The starting design is a 65-residue minibinder that rests its second helix against a helix and neighbouring loops of LptE, an LPS-assembly lipoprotein from Gallaecimonas. All structures and binding changes here are computed, not measured.

Target sequence: MRWLLLSLTLLASGCGFHLKGSYEMPQAYKQVNLTSFDHYARITKLVSQSLTVSGVALGQGPEVHIVSDRLDRQTLSLFSTGQVAEYELVYTLNWQLILPEQEPEQHVIEVRRDYQDDPARTLAKDRERDLLLEEMRKEAADRLVRQLAQG

Starting binder: MSAEELKREMERQKRIIERLKRRLHELKQDPNATEEMIDETFAKLNEAWSIYYRLEDKYEKLLAQ

Co-folded model of the target and the binder:
Amino acid sequence: MRWLLLSLTLLASGCGFHLKGSYEMPQAYKQVNLTSFDHYARITKLVSQSLTVSGVALGQGPEVHIVSDRLDRQTLSLFSTGQVAEYELVYTLNWQLILPEQEPEQHVIEVRRDYQDDPARTLAKDRERDLLLEEMRKEAADRLVRQLAQG
Amino acid sequence: MSAEELKREMERQKRIIERLKRRLHELKQDPNATEEMIDETFAKLNEAWSIYYRLEDKYEKLLAQ
């Protein structure tokens, strides 16, 4: 009998865990005050959208502050000729959770993608890089919301 | 307002929220959708969540009496 009760308890917990990608936002973060270094930056818009889709109302509440973002490029590999074969793109998003009467909580999100450049096709590769950056920004915004949901 | 009335209004807001989420999905797949149409839908979705949470707060306070 006790074995069955323990099993039922585990199944109930497992059901909540089965909701992959579902967020139950803590009560404190159901509404937040989103602020940014630049209200018109692309990352600010994408974070706003990700919060709203995830069930966070934007208005009054704990401050979620977007501090900065940047894109860096690092060499991954070379051809035997010494020419660069692959780059790593590293998108970094810095954000803070600011609660009344507390020190700001600093958070850093890094999104990494491999990128193969082609110097002979500069315009096509520039467009490809822009699309990849947008995808990386969307992932960073989604990770911000996930981090907020985990509290 | 009664607990029953609050629950009905919360359910109505949830239906609005689900319709808006579906509209966002449709707009993202529509080649004719403009950024303004998407932005307006996000603004409506944010408003619907705000209303829902105000109703939920009232409902929980009423039950705590």
């Amino acid at each position: 009998m006790r074995w069955l009760l323990l099993s039922l308890t585990l199944l109930a917990s497992g059901c909540g865990f089965h909701l992959k990608g579902s967020y139950e936002m803590p009560q404190a973060y159901k509404q937040v005050n989103l602020t940014s270094f630049d209200h018109y930056a692309r990352i600010t818009k994408l974070v706003s959208q990700s919060l709203t889709v995830s069930g966070v109302a934007l208005g009054q509440g704990p401050e979620v502050h977007i501090v900065s973002d940047r894109l860096d490029r690092q060499t991954l590999s070379l051809f035997s000729t010494g020419q660069v074969a692959e780059y790593e793109l590293v998108y970094t998003l810095n954000w803070q959770l600011i609660l009344p009467e507390q020190e700001p909580e600093q958070h850093v999100i890094e999104v990494r993608r491999d990128y193969q450049d082609d110097p002979a096709r500069t315009l096509a590769k520039d467009r490809e890089r822009d699309l990849l950056l947008e995808e990386m920004r969307k992932e960073a915004a989604d990770r911000l919301v996930r981090q907020l949901a985990q509290g | 307002m009664s607990a029953e009335e609050l629950k009905r209004e919360m359910e109505r807001q949830k239906r609005i929220i689900e319709r808006l989420k579906r509209r966002l999905h449709e707009l993202k797949q529509d080649p004719n959708a403009t950024e303004e149409m998407i932005d307006e839908t996000f603004a409506k979705l944010n408003e619907a969540w705000s209303i829902y949470y105000r109703l939920e707060d009232k409902y929980e306070k009423l039950l705590a009496q």

At one end of the interface, binder Glu35 forms salt bridges with target Arg42 and Lys45, and binder Asp39 shares that lysine. In the middle, binder Phe42, Leu45 and Trp49 gather around target Thr52. Binder Asn46 and Tyr53 hydrogen-bond to the backbone of the target loop spanning Gly55 to Leu58, and binder Glu56 pairs with target Lys30. Each variant is made from the parent sequence, the best design so far.

Binder His25, on the first helix, has no steady contact with the target. Would H25F tighten or loosen the grip? Tighten it, the prediction says, and H25F enters the parent sequence. Phe25 finds no steady partner either, but binder Lys21 gains a hydrogen bond to target Ser22, so the benefit may be indirect.

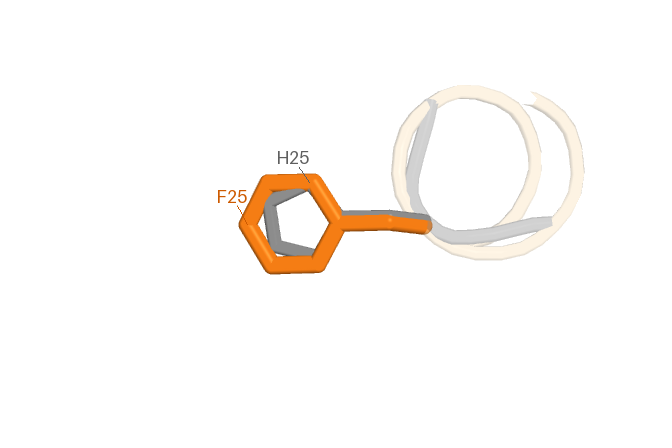
H25F, with the old side chain gray and the new one orange; target residues, blue in close-ups, are too distant to appear here. Each close-up shows one of several predicted models, with close polar atoms joined by dashes; the text counts only contacts that most of the models share.

Binder Lys14 has no lasting contact, Glu18 grazes target Leu19, and Glu35 pairs with target Arg42 and Lys45. Is K14Y/E18M/E35D enhancing, neutral or detrimental? Detrimental to predicted affinity. The binder shifts, and its Lys21 loses target Ser22. Tyr14 only brushes target His18 and Gly21, while Met18 and Asp35 hold nothing steadily. Aspartate may be too short for the salt bridges, though its effect is not isolated.

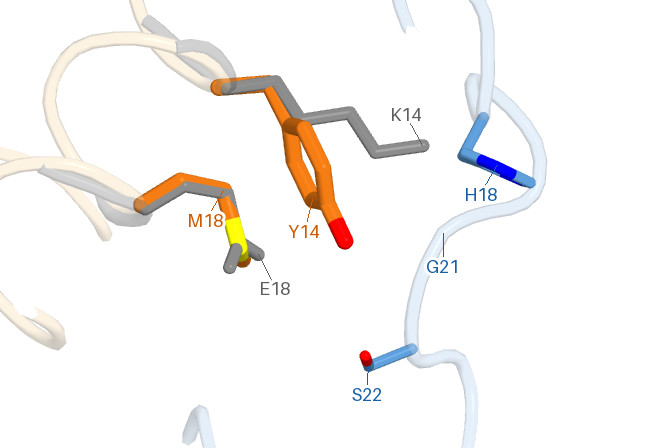
K14Y and E18M, with target His18, Gly21 and Ser22.

Binder Phe42 and Leu45 both lie against target Thr52 and Val53, and Phe42 also meets target Gln49. What does F42W/L45R do to the bound state? It is greatly destabilised in the model, which finds no reliable placement. Extra bulk and a new charge plausibly fit this close-packed patch poorly.

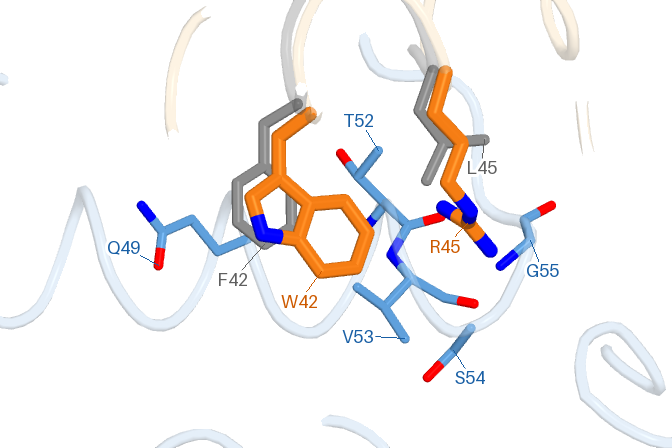
F42W/L45R, with target Gln49, Thr52 and Val53.

Beyond binder Phe42 on the target helix, Asn46 bonds to the backbone of target Leu58, and Trp49 to that of target Thr52. Is F42I/N46Q/W49R worth synthesizing for tighter binding? No, it is predicted to bind far worse. No convincing complex emerges, perhaps because several central contacts are disturbed together.

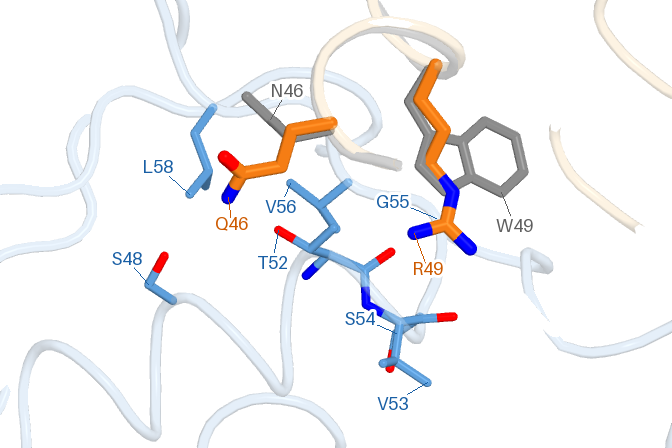
N46Q and W49R, with target Thr52, Gly55, Val56 and Leu58.

Binder Lys21, Asn46 and Glu56 make polar contacts with target Ser22, Leu58 and Lys30, respectively. Should K21I/N46S/E56R count as a downgrade? Yes, a large predicted downgrade, with the binder's position left uncertain. Serine may fall short of the loop, and the other substitutions remove a hydrogen-bond donor and reverse a charge.

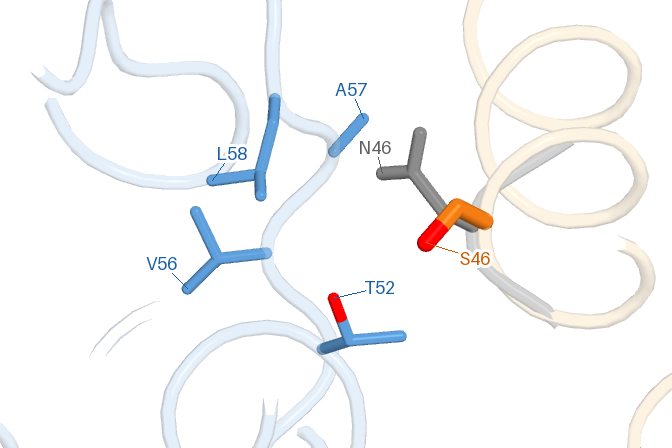
N46S, with target Thr52, Val56, Ala57 and Leu58.

Is K21N/E56Y, which replaces those same partners of target Ser22 and Lys30, tolerated without loss of affinity? No, predicted affinity falls sharply, and the binder cannot be placed with confidence. Shortening the lysine and removing the acid may together cost useful polar contacts.

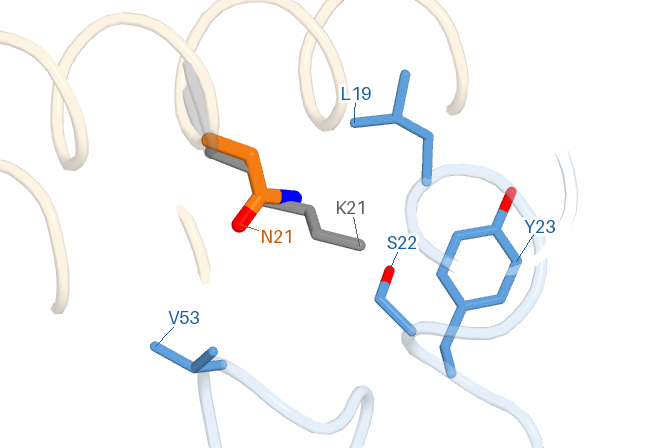
K21N, with target Leu19, Ser22, Tyr23 and Val53.

Binder Phe42, Leu45 and Trp49 all press on target Thr52. Would F42I/L45I/W49Y tighten or loosen the grip? Likely neither: predicted binding is about the same, and the parent sequence stays. Both isoleucines still reach target Thr52, and Tyr49 rests on target Gly55 without tryptophan's hydrogen bond. Binder Lys21 takes over contact with target Val53. This patch seems to accept other hydrophobic and aromatic shapes.

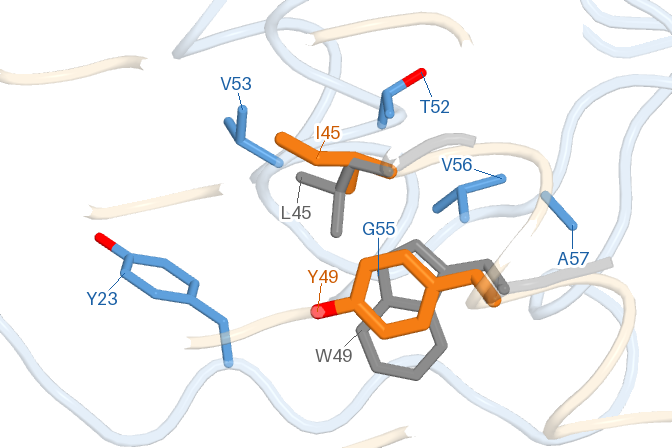
W49Y and L45I, with target Thr52, Val53, Gly55 and Ala57.

Binder Glu18 skims target Leu19, Phe42 covers the target helix, and Glu56 pairs with target Lys30. How would you classify E18D/F42I/E56Y? As strongly detrimental in the prediction, which yields no dependable pose. Ile42 is tolerated in the previous combination, whereas E56Y recurs in a large loss, making it a suspect without proving the case.

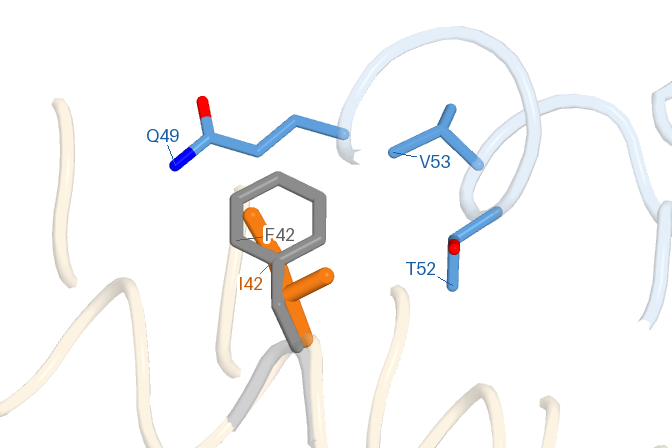
F42I, with target Gln49, Thr52 and Val53.

Binder Asn46 sits against target Leu58 and bonds to its backbone. How does N46Q alone affect the bound state? The modelled complex is greatly destabilised. Gln46 touches target Ala57 and Leu58 but bonds to Thr52 instead, and binder Trp49 loses target Ala57. The extra methylene may carry the amide out of register with the loop backbone.

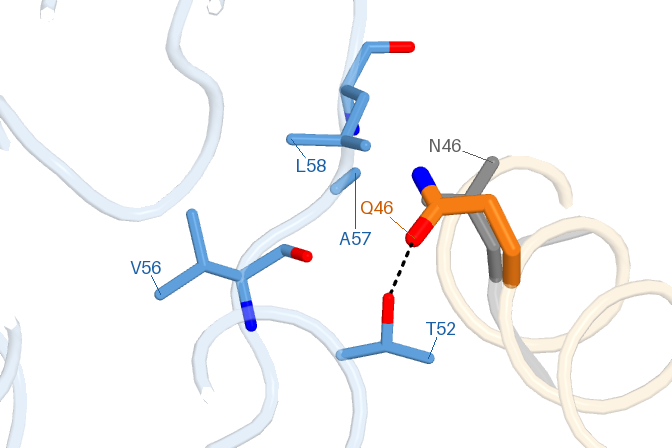
N46Q, with target Thr52, Val56, Ala57 and Leu58.

Binder Ser50 grazes target Ala57, one helical turn from where Asn46 holds target Leu58. Is N46Q/S50Q worth making for tighter binding? Yes, likely: predicted binding improves, and both substitutions join the parent sequence. Gln46 bonds to target Thr52 and the backbone of Val56 and Leu58, while Gln50 also bonds to the Leu58 backbone. Binder Trp49 again loses target Ala57, and binder Glu56 loses its salt bridge. Since N46Q alone is harmful, S50Q makes the difference in this setting, perhaps by letting both long amides meet the loop at a matching distance.

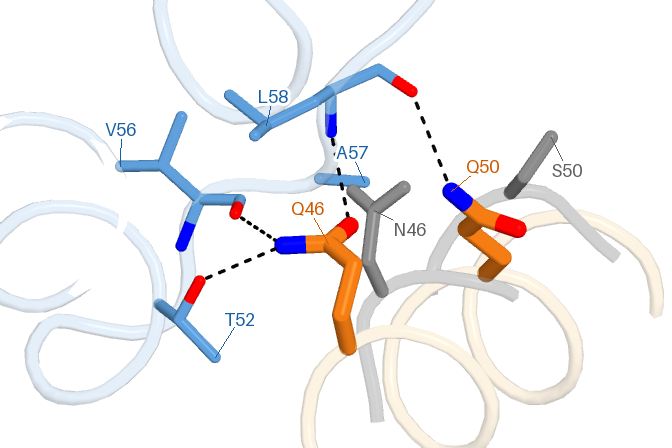
N46Q/S50Q, with target Thr52, Val56, Ala57 and Leu58.

Binder Glu56 now only brushes target Lys30. Is E56R a downgrade? No, essentially a lateral move in predicted binding, and it is not kept. Arg56 hydrogen-bonds to target Gln27 but brings its positive charge near Lys30, effects that may cancel.

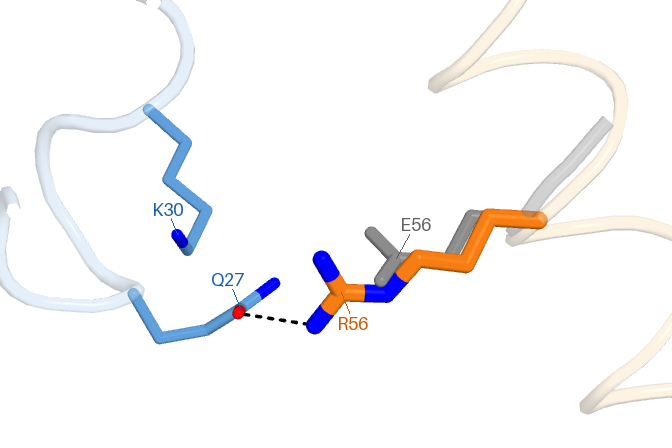
E56R, with target Gln27 and Lys30.

Binder Gln50 bonds to the backbone of target Leu58. Does affinity survive Q50W? No, much of it is predicted to be lost, and no clear binding arrangement remains. A rigid indole probably cannot reproduce the flexible amide's bond to the loop.

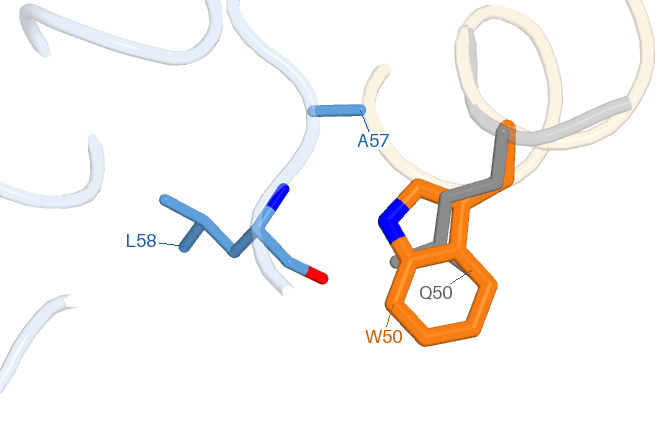
Q50W, with target Ala57 and Leu58.

Binder Ile17 has no steady target partner, Asp39 pairs with target Lys45, and Gln50 holds target Leu58. Would I17M/D39E/Q50Y tighten or loosen the grip? Loosen it greatly, according to the model, which cannot settle on a pose. Another aromatic ring at position 50 is a plausible cause, though the other substitutions may contribute.

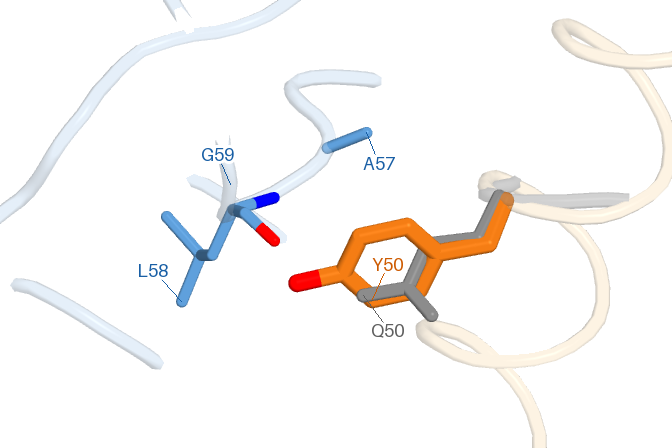
Q50Y, with target Ala57, Leu58 and Gly59.

Binder Glu56 lies within the second helix, in light contact with target Lys30. Is E56P enhancing, neutral or detrimental? Severely detrimental to computed affinity, with no trustworthy placement. Because arginine is tolerated here, the likely trouble is proline itself, which lacks the backbone NH that a helix uses for hydrogen bonding.

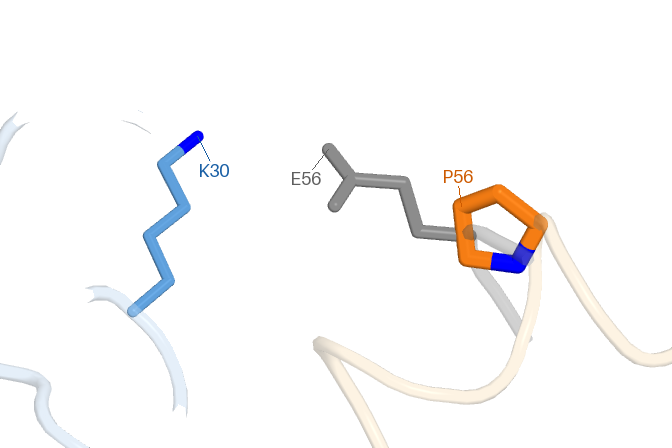
E56P, with target Lys30.

Binder Lys28, Asp57 and Lys58 all lack steady target contacts. How would you characterise the impact of K28Y/D57G/K58E on the bound state? It is predicted to be stabilised, and all three substitutions enter the parent sequence. Tyr28 just reaches target Gln49, while Gly57 and Glu58 remain without partners. Binder Phe25 now settles against target Phe17. That aromatic contact may explain the gain, but no single substitution can be credited.

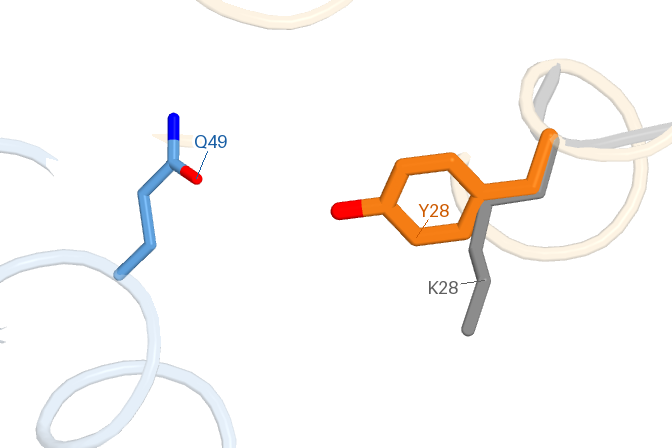
K28Y, with target Gln49.

Binder Phe25 rests on target Phe17, and binder Leu45 on target Thr52. Is F25S/L45D worth synthesizing? No, it is expected to bind far worse, and its position is unresolved. Serine offers little surface to a ring, and burying aspartate at position 45 would probably be costly.

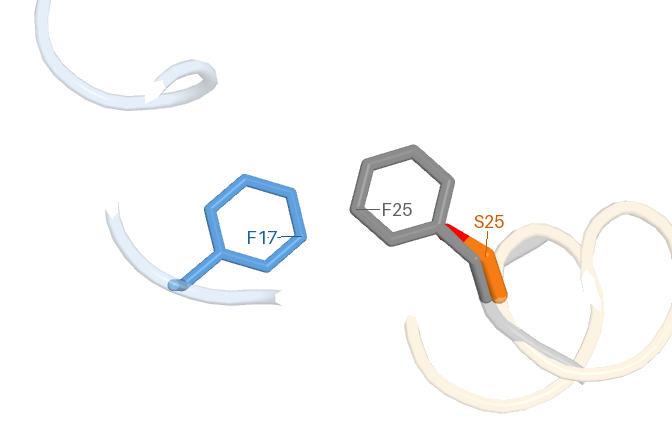
F25S, with target Phe17.

F25L/Y28K/L45K replaces the same binder residues along with Tyr28, which skims target Gln49. Is it a downgrade from the parent sequence? Yes, a steep one in the prediction, without a credible pose. Every variant with a charge at binder position 45 has fared badly, suggesting a need for a nonpolar residue, though each carries other substitutions too.

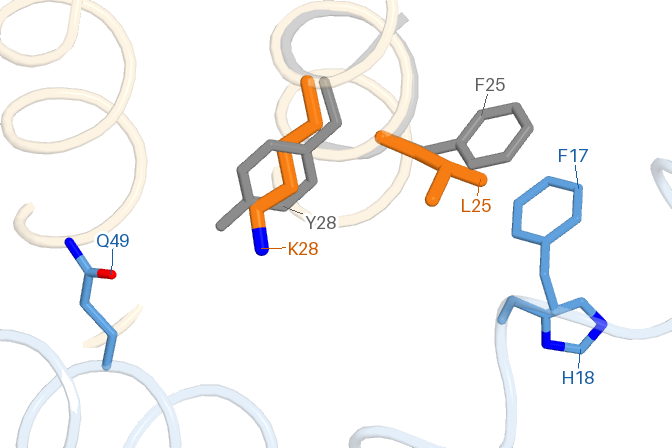
Y28K and F25L, with target Phe17, His18 and Gln49.

Binder Phe42 spans target Gln49, Thr52 and Val53. Is F42G tolerated without loss of affinity? No, predicted affinity drops steeply. Gly42 scarcely reaches target Thr52, and the binder shifts. Its Gln46 gains packing against Thr52, but its Phe25 leaves target Phe17 and its Tyr53 leaves target Gln31. A substantial side chain here apparently helps seat the whole interface, and glycine may also weaken the helix.

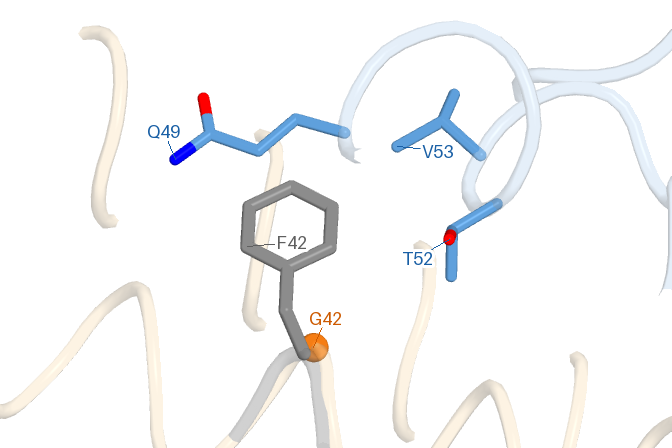
F42G, with target Gln49, Thr52 and Val53.

Binder Gln46 bonds to target Thr52 and the backbone of Val56 and Leu58. Would Q46R tighten or loosen the grip? Loosen it by a wide margin, as modelled. Arg46 keeps a bond to Thr52 but releases the loop, as does binder Gln50, and contacts with target Phe17 and Gln31 vanish. New contacts from binder Lys21 to target Ser22 and binder Leu45 to target Val53 do not compensate. Arginine's side chain donates hydrogen bonds but cannot accept them, which probably suits this backbone less than an amide does.

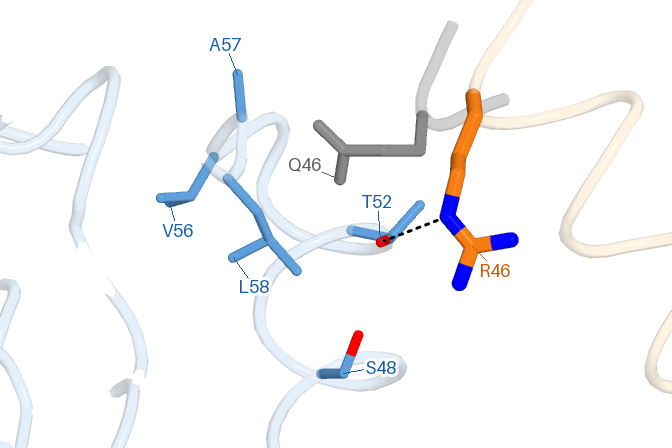
Q46R, with target Thr52, Val56, Ala57 and Leu58.

The best design carries H25F/K28Y/N46Q/S50Q/D57G/K58E. It is predicted to bind far better than the start, with a confidently modelled interface.

Final binder: MSAEELKREMERQKRIIERLKRRLFELYQDPNATEEMIDETFAKLQEAWQIYYRLEGEYEKLLAQ

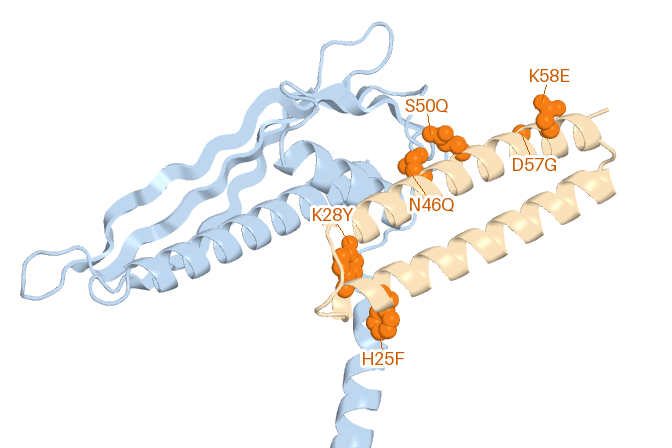
The final complex, with the target pale blue, the binder pale orange and side chains that differ from the start as orange spheres.

The predictions favor a binder with a hydrophobic centre over target Gln49, Thr52 and Val53. Binder Phe42 and Leu45 supply it, with Trp49 alongside, although isoleucines at 42 and 45 with tyrosine at 49 do about as well in an earlier parent sequence. The backbone of the target loop calls for hydrogen-bonding partners, best provided by binder Gln46 and Gln50 together, with Tyr53 holding target Gly55. At the edges, the favored design keeps acidic Glu35 and Asp39 facing the target's Arg42 and Lys45 patch, and an aromatic ring at binder position 25 against target Phe17.

The predictions argue against stripping the side chain from binder position 42, placing arginine at 46, using Gln46 without Gln50, putting a large ring at 50 or interrupting the helix with proline at 56. Charge at binder position 45 and tyrosine at 56 also look unfavorable, though that evidence comes only from combined substitutions.